Engineer: The target is holo-ACP synthase from Bradyrhizobium, and the site spans helices, strands and loops on its surface. The binder is a nanobody, numbered sequentially rather than by an antibody scheme.

Target sequence: MKRRGIRYLERLFTANEIDAGTNRRDAAGFFARRFAAKEACAKALGTGITGRVGWHDIDISTDGLGAPKIALSGGALRRARRLAPKDSKISAHVSFTTARGICLAIVVVEATAVSIERIS

Starting nanobody: QVQLQESGGGLVQAGGSLRLSCAASGNTSRISITGWYRQAPGKERELVASIYSDGSTYYADSVKGRFTISRDNAKNTVYLQMNSLKPEDTAVYYCAAMEVVGPGYRPLYPRDYDYWGQGTQVTVSS

Folding the sequences together gives this model.
């Protein structure tokens, strides 16, 4: 029973996400929000979830204040770097909102120029 | 692309010491996490120790107090100092590294790592 549910979750979610969501009272809502965020992230990268940008390349967590956070690795990060200017800094941000029983996730992936310190 | 090369393995008597090195080359400035894994015959590959770009470290319970992970940024090399070695420490030791952008993510599974070395054998005899 547990093993079958874990297999479905392991296809879509990182170990961190599964550990955070397992045995929660609202586990379905917990994972639905993360699923929506991963979809939004893949769309921001211009690919959707593919062989190059996988479900496990995107990790959704919360900080100590409960704010949602997003981490990129593997294929998702490689894709972000291919879109970004050389030597830019990659960052990503996530937000959730729920209205009328619908969960909306918004992900922004950005590249910013790295400042060069000048000698006076 | 990052390449990892382990060195320092070998045969040592129980109670002895070895220092493993993991030299990184290529685009190493992006590496966020470097870890040492080991695999004994017939067992799964297990995390031994890891070091993050901010200097924080993690150790498996079985090696705490005996092993120390450290980094030399000038040489792009991560070390694993292994003291008070026991026969059960016998394994192939692998260096692994990954890049992560965003908040700290503790990778538990070998599949999470982007780069792997070829491994170095450590054998601890009685």
């Amino acid at each position: 029973m547990k093993r079958r549910g874990i297999r479905y979750l392991e296809r879509l979610f990182t170990a961190n996400e599964i550990d955070a969501g397992t045995n929660r009272r609202d586990a379905a809502g917990f994972f639905a929000r993360r699923f929506a965020a991963k979809e939004a992230c893949a769309k921001a990268l211009g690919t959707g979830i593919t062989g190059r940008v996988g479900w496990h390349d995107i990790d959704i967590s919360t900080d100590g204040l409960g704010a949602p956070k997003i981490a990129l690795s593997g294929g998702a990060l490689r894709r972000a770097r291919r879109l970004a200017p050389k030597d830019s800094k990659i960052s990503a941000h996530v937000s959730f909102t729920t209205a009328r029983g619908i969960c909306l996730a918004i992900v922004v992936v950005e590249a910013t120029a790295v400042s060069i310190e000048r000698i006076s | 692309q990052v390449q990892l090369q382990e060195s320092g393995g070998g045969l040592v008597q129980a109670g002895g010491s070895l220092r493993l090195s993991c030299a990184a080359s290529g685009n190493t400035s992006r590496i966020s996490i470097t870890g040492w894994y080991r695999q004994a015959p017939g067992k799964e590959r297990e995390l031994v120790a890891s070091i993050y770009s901010d200097g924080s470290t993690y150790y498996a319970d079985s090696v705490k107090g005996r092993f120390t992970i450290s980094r030399d940024n000038a040489k792009n090399t991560v070390y694993l100092q292994m003291n008070s070695l026991k026969p059960e420490d016998t394994a192939v030791y692998y260096c692994a590294a990954m890049e992560v952008v965003g908040p700290g993510y503790r990778p538990l599974y070998p599949r999470d790592y982007d780069y792997w070395g070829q491994g170095t054998q450590v054998t601890v005899s009685s």

How are variants judged?

Analyst: Every structure and outcome here is computed, not measured. Each variant is built on the current lead, the best design so far, and compared with it. Edited residues lie in the nanobody's CDR3 loop unless noted.

Engineer: What does Y105R do? The tyrosine rests against target T14 and D59.

Analyst: It scores above the start and becomes the current lead. Arginine keeps the D59 contact and trades T14 for target N16. Its positive charge may suit the acidic D59, although no salt bridge appears.

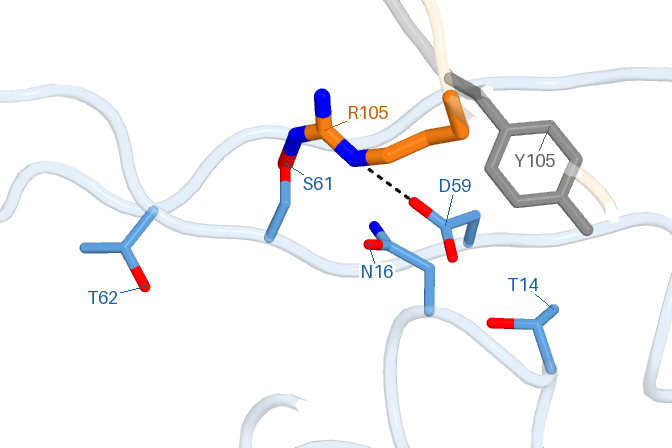
Y105R, with the old side chain gray, the new one orange, and target residues including T14, N16 and D59 blue. Dashes in these pictures mark polar contacts in a single prediction; the discussion ignores those that don't recur across predictions.

Engineer: Binder D112 only grazes target H56. What about D112S?

Analyst: Predicted binding is sharply reduced, and the nanobody has no reliable placement. So faint a contact doesn't explain that; perhaps the aspartate helps hold the loop's shape.

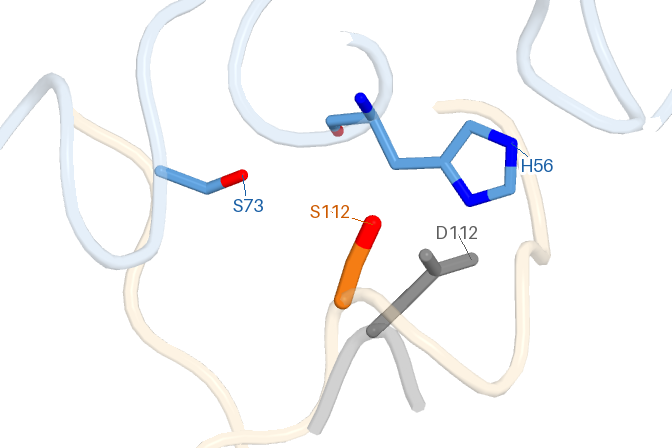
D112S overlaid on the lead's pose, near target H56 and S73.

Engineer: And Y109P, where the tyrosine lies against target E10, A15 and H56?

Analyst: That scores below the current lead. Proline makes no consistent contact with the target, probably because its small ring lacks the reach. It also restricts the backbone.

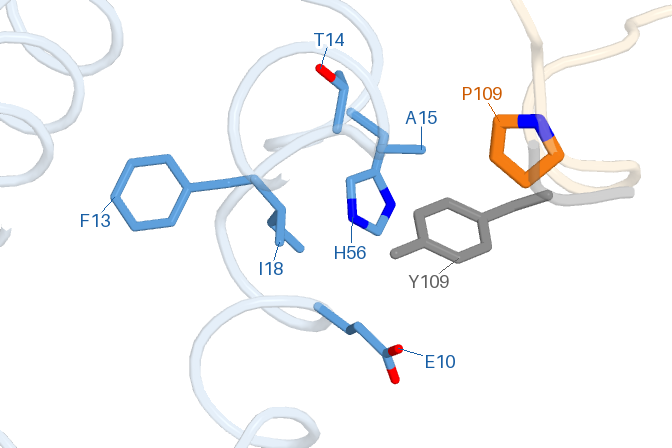
Y109P beside target E10, A15 and H56.

Engineer: Take V101T/R105K/D114T. Binder V101 forms a backbone-to-backbone hydrogen bond with target L72 and nestles against L77 and I90. Binder R105 touches target N16 and D59, and binder D114 forms a salt bridge with target R78.

Analyst: Together they are predicted to weaken binding greatly, leaving no dependable pose. A hydroxyl among hydrophobic residues or the missing negative charge could be responsible, but no edit is isolated.

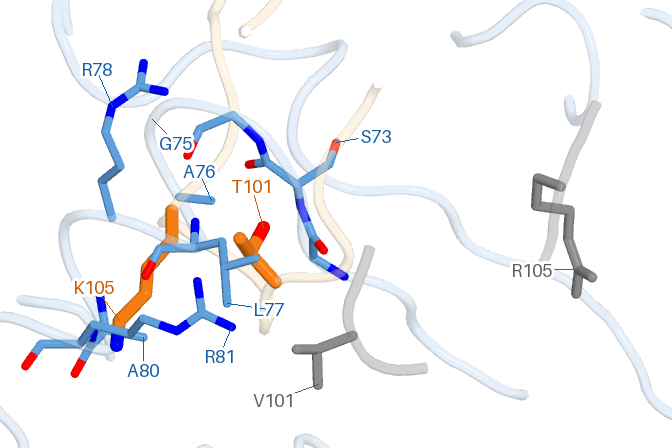
V101T/R105K overlaid on the lead's pose, with target L72, L77 and R78.

Engineer: How does R111L fare? That arginine leans on target H56.

Analyst: It falls far below the current lead, and its position on the target is uncertain. Leucine may be a poor fit for a polar part of the loop, but the H56 contact alone doesn't account for the drop.

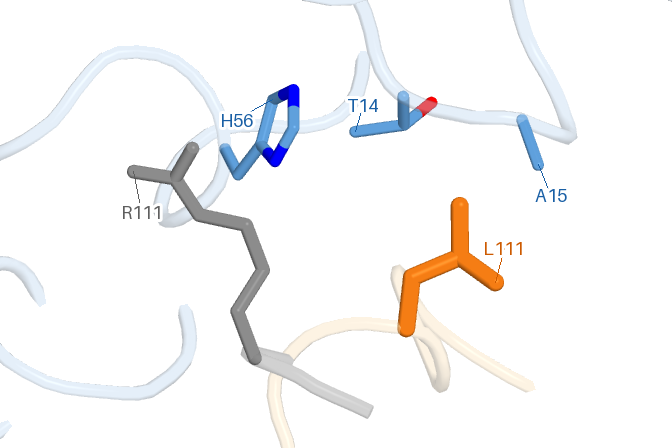
R111L overlaid on the lead's pose, near target T14, A15 and H56.

Engineer: What about V101S/R106K/D112G? The valine meets target L72, L77 and I90, the arginine has a salt bridge to target D19, and the aspartate skims target H56.

Analyst: Predicted binding is much reduced, with no trustworthy pose to inspect. Replacing D112 was already costly alone, and serine offers little hydrophobic surface, so there are several plausible causes.

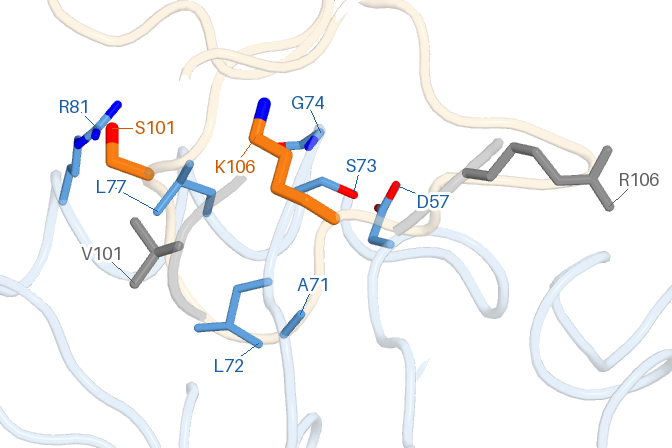
V101S/R106K overlaid on the lead's pose, with target L72, L77 and R81.

Engineer: Binder E99 makes a salt bridge with target R81. What happens with E99N?

Analyst: The variant scores far below the current lead and cannot be placed with confidence. Asparagine is shorter and uncharged, but that doesn't establish that the salt bridge is needed. Its backbone preferences might instead unsettle the loop.

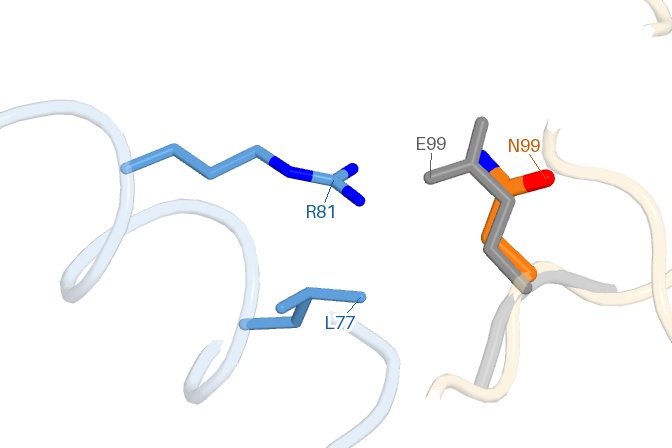
E99N overlaid on the lead's pose, beside target L77 and R81.

Engineer: Consider R105H/L108R/Y109R. In the current lead, R105 touches target N16 and D59, L108 touches target A15, and Y109 touches target E10, A15 and H56.

Analyst: Predicted binding is improved, and all three edits are carried forward. Binder R109 lies against target H56 and hydrogen-bonds to it, R108 brushes target D59, A71 and S73, and H105 has no stable contact. Elsewhere, binder R106 gains contact with target N16, while binder R111 leaves H56. The new hydrogen bond may help, though no single edit can take the credit.

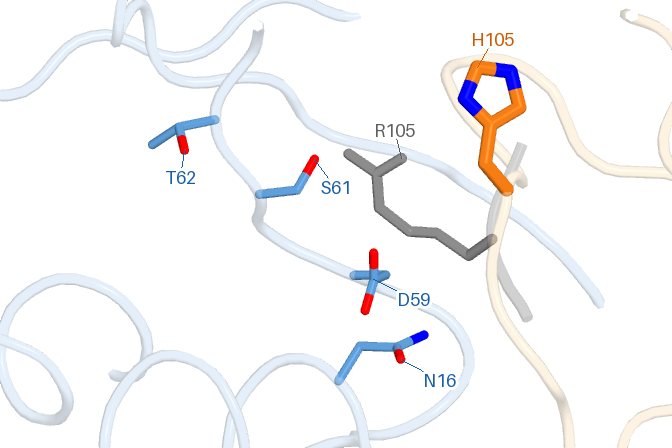
R105H with target N16, D59, S61 and T62.

Engineer: What does G102Y give? The glycine makes only glancing contact with target I70 and A71.

Analyst: It scores far below the new lead, without a credible pose. The backbone probably runs too close to the target strand to leave room for a ring, or needs a bend that glycine allows.

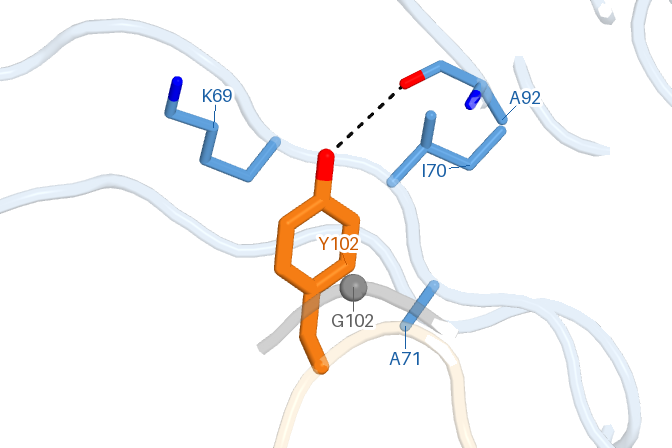
G102Y near target K69, I70 and A71.

Engineer: Next door, binder P103 sits against target K69. How about P103I?

Analyst: That is predicted to weaken binding. Isoleucine merely skims target S61, K69, I70 and A71, and binder R106 loses its contact with target N16. This suggests that proline's rigidity positions residues further along the loop.

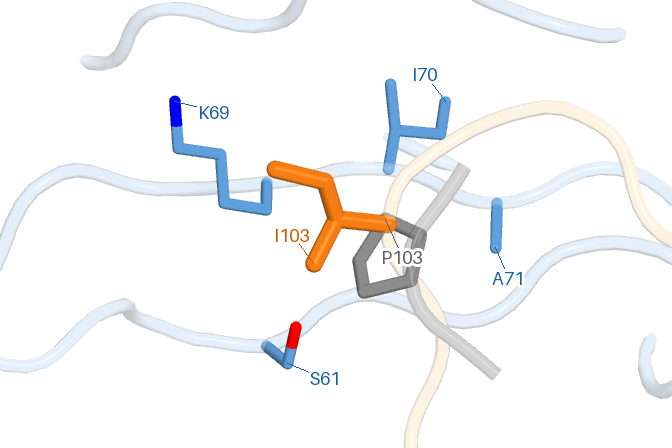
P103I with target S61, K69, I70 and A71.

Engineer: And E99P? The glutamate now touches target L77 as well as pairing with R81.

Analyst: Predicted binding is about unchanged, so the current lead keeps E99. Proline retains the L77 contact without the salt bridge, which therefore looks dispensable. It may preserve a local shape and packing that asparagine cannot.

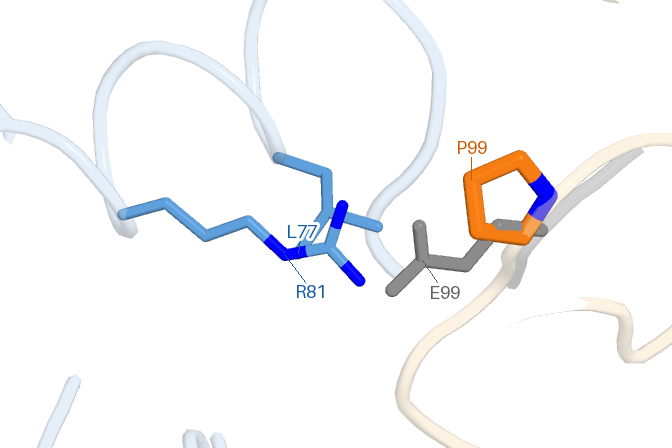
E99P beside target L77 and R81.

Engineer: What about V101L alone? The valine has its backbone bond to target L72 and its side chain against L77 and I90.

Analyst: It scores below the current lead. Leucine keeps all those interactions and adds packing against L72, so the contacts don't explain the loss. The compact, beta-branched valine may fit better or favor the extended backbone needed for strand pairing.

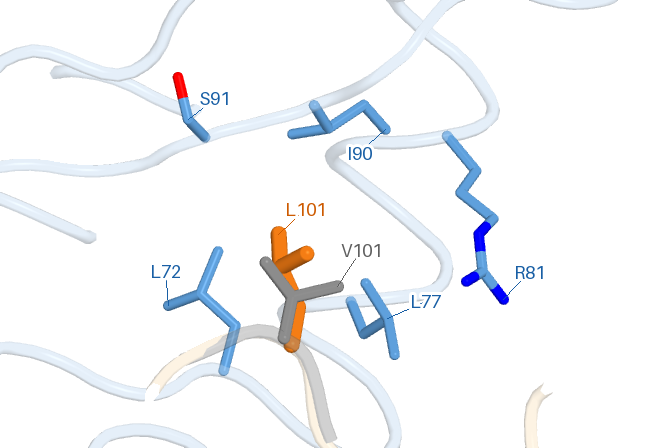
V101L among target L72, L77 and I90.

Engineer: Binder V100 lightly touches target A71, L72 and S73. What comes of V100W?

Analyst: Predicted binding drops steeply, and no convincing arrangement emerges. Tryptophan's bulk could keep the neighboring V101 from pairing with the target strand. A light contact need not mean spare room.

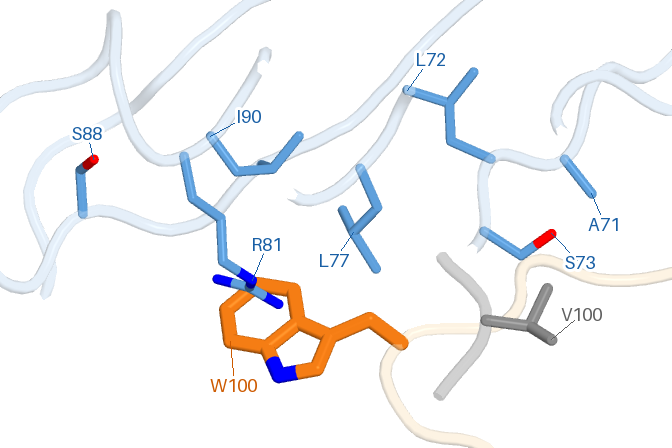
V100W overlaid on the lead's pose, near target A71, L72 and S73.

Engineer: How does V101T/P103S/R106L compare? The valine meets target L72, L77 and I90, the proline meets K69, and the arginine meets N16.

Analyst: It lands far below the current lead, with its placement unresolved. The edits add polarity at a hydrophobic patch, loosen the backbone and remove a charge, and any of those might contribute.

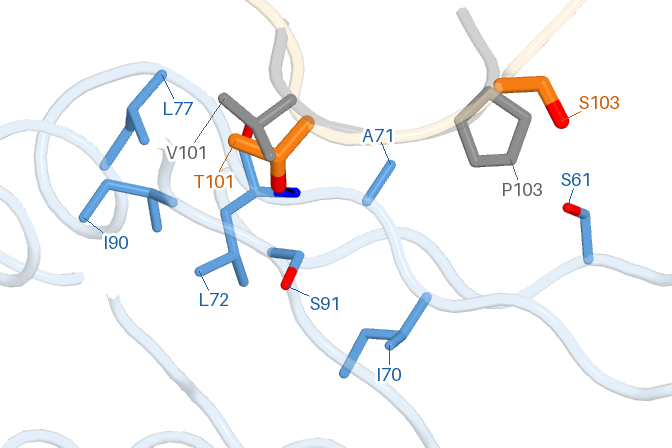
V101T/P103S with target A71, L72, L77 and I90.

Engineer: What about M98L? The methionine just reaches target S73.

Analyst: This is predicted to strengthen binding, and the edit joins the current lead. Leucine settles against S73, and binder G104 gains a backbone hydrogen bond to target N16. The less flexible side chain may seat the loop better, which would explain a gain several residues away.

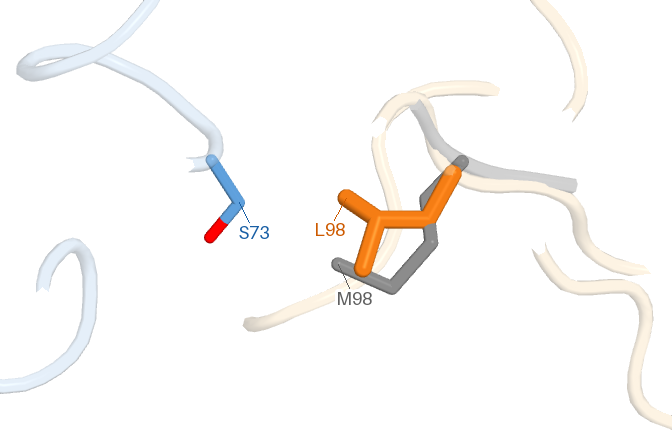
M98L beside target S73.

Engineer: And R106Q, where the arginine rests on target N16?

Analyst: Predicted binding is reduced. Glutamine still touches N16, but binder R108 loses the contact it has with target A15 in the current lead. Arginine's length or charge may help position this stretch of loop.

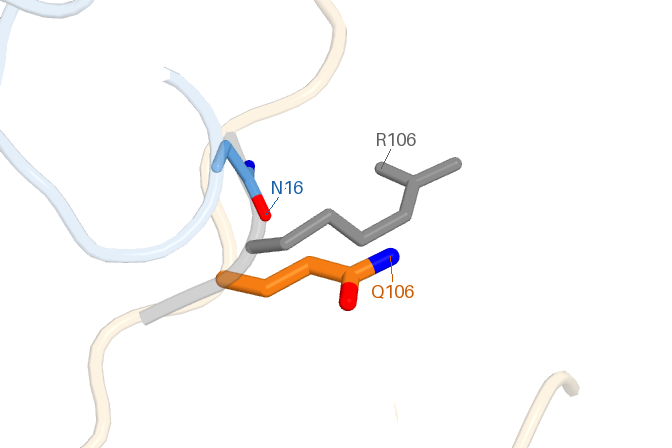
R106Q beside target N16.

Engineer: What does R30W/V101H/H105N do? Binder R30, in CDR1, lies against target R81 despite their like charges. V101 engages target L72, L77 and I90, and H105 now touches target D59.

Analyst: The combination scores far below the current lead and yields no reliable pose. Histidine may be too large and polar for position 101, but the effects can't be separated, so the value of removing the like-charge pair remains unknown.

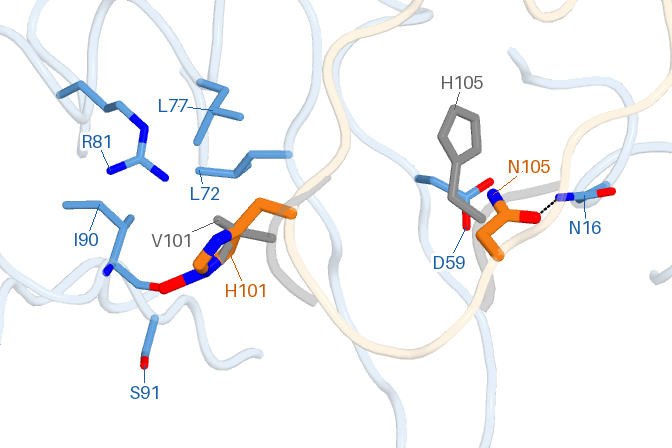
V101H/H105N with target D59, L72, L77 and I90.

Engineer: Which design is best overall?

Analyst: The one carrying M98L/Y105H/L108R/Y109R. It scores far above the start, and its interface is predicted with confidence.

Final nanobody: QVQLQESGGGLVQAGGSLRLSCAASGNTSRISITGWYRQAPGKERELVASIYSDGSTYYADSVKGRFTISRDNAKNTVYLQMNSLKPEDTAVYYCAALEVVGPGHRPRRPRDYDYWGQGTQVTVSS

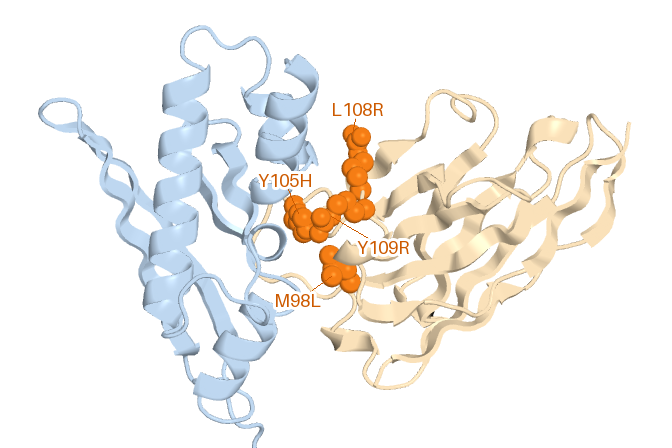
The final complex, with the target pale blue, the binder pale orange, and side chains that differ from the start as orange spheres.

Engineer: So what does this target want from a binder?

Analyst: The predictions favor an interface carried by CDR3, with a compact hydrophobic valine at 101 that bonds to the backbone of target L72 and fits against L77 and I90. Around it they favor leucine at 98 against target S73, valine at 100, glycine at 102 and proline at 103 against target K69. Position 99 accepts glutamate or proline, both touching target L77.

The rest of the modelled interface is more polar. Binder G104 and R106 engage target N16, and H105 meets target D59. Binder R108 touches target A15 and forms a salt bridge with D19, R109 hydrogen-bonds to target H56, and D114 pairs with target R78. Support for H105, R108, R109 and D114 comes only from contacts and combined edits.

The predictions argue against large aromatics at 100 or 102, leucine at 101, asparagine at 99, isoleucine at 103, glutamine at 106 and proline at 109. Polar residues at 101 look unfavorable too, though they appear only alongside other edits. Keeping binder R111 and D112 is also favored: they have little contact with the target, yet R111L and D112S each sharply reduce predicted binding.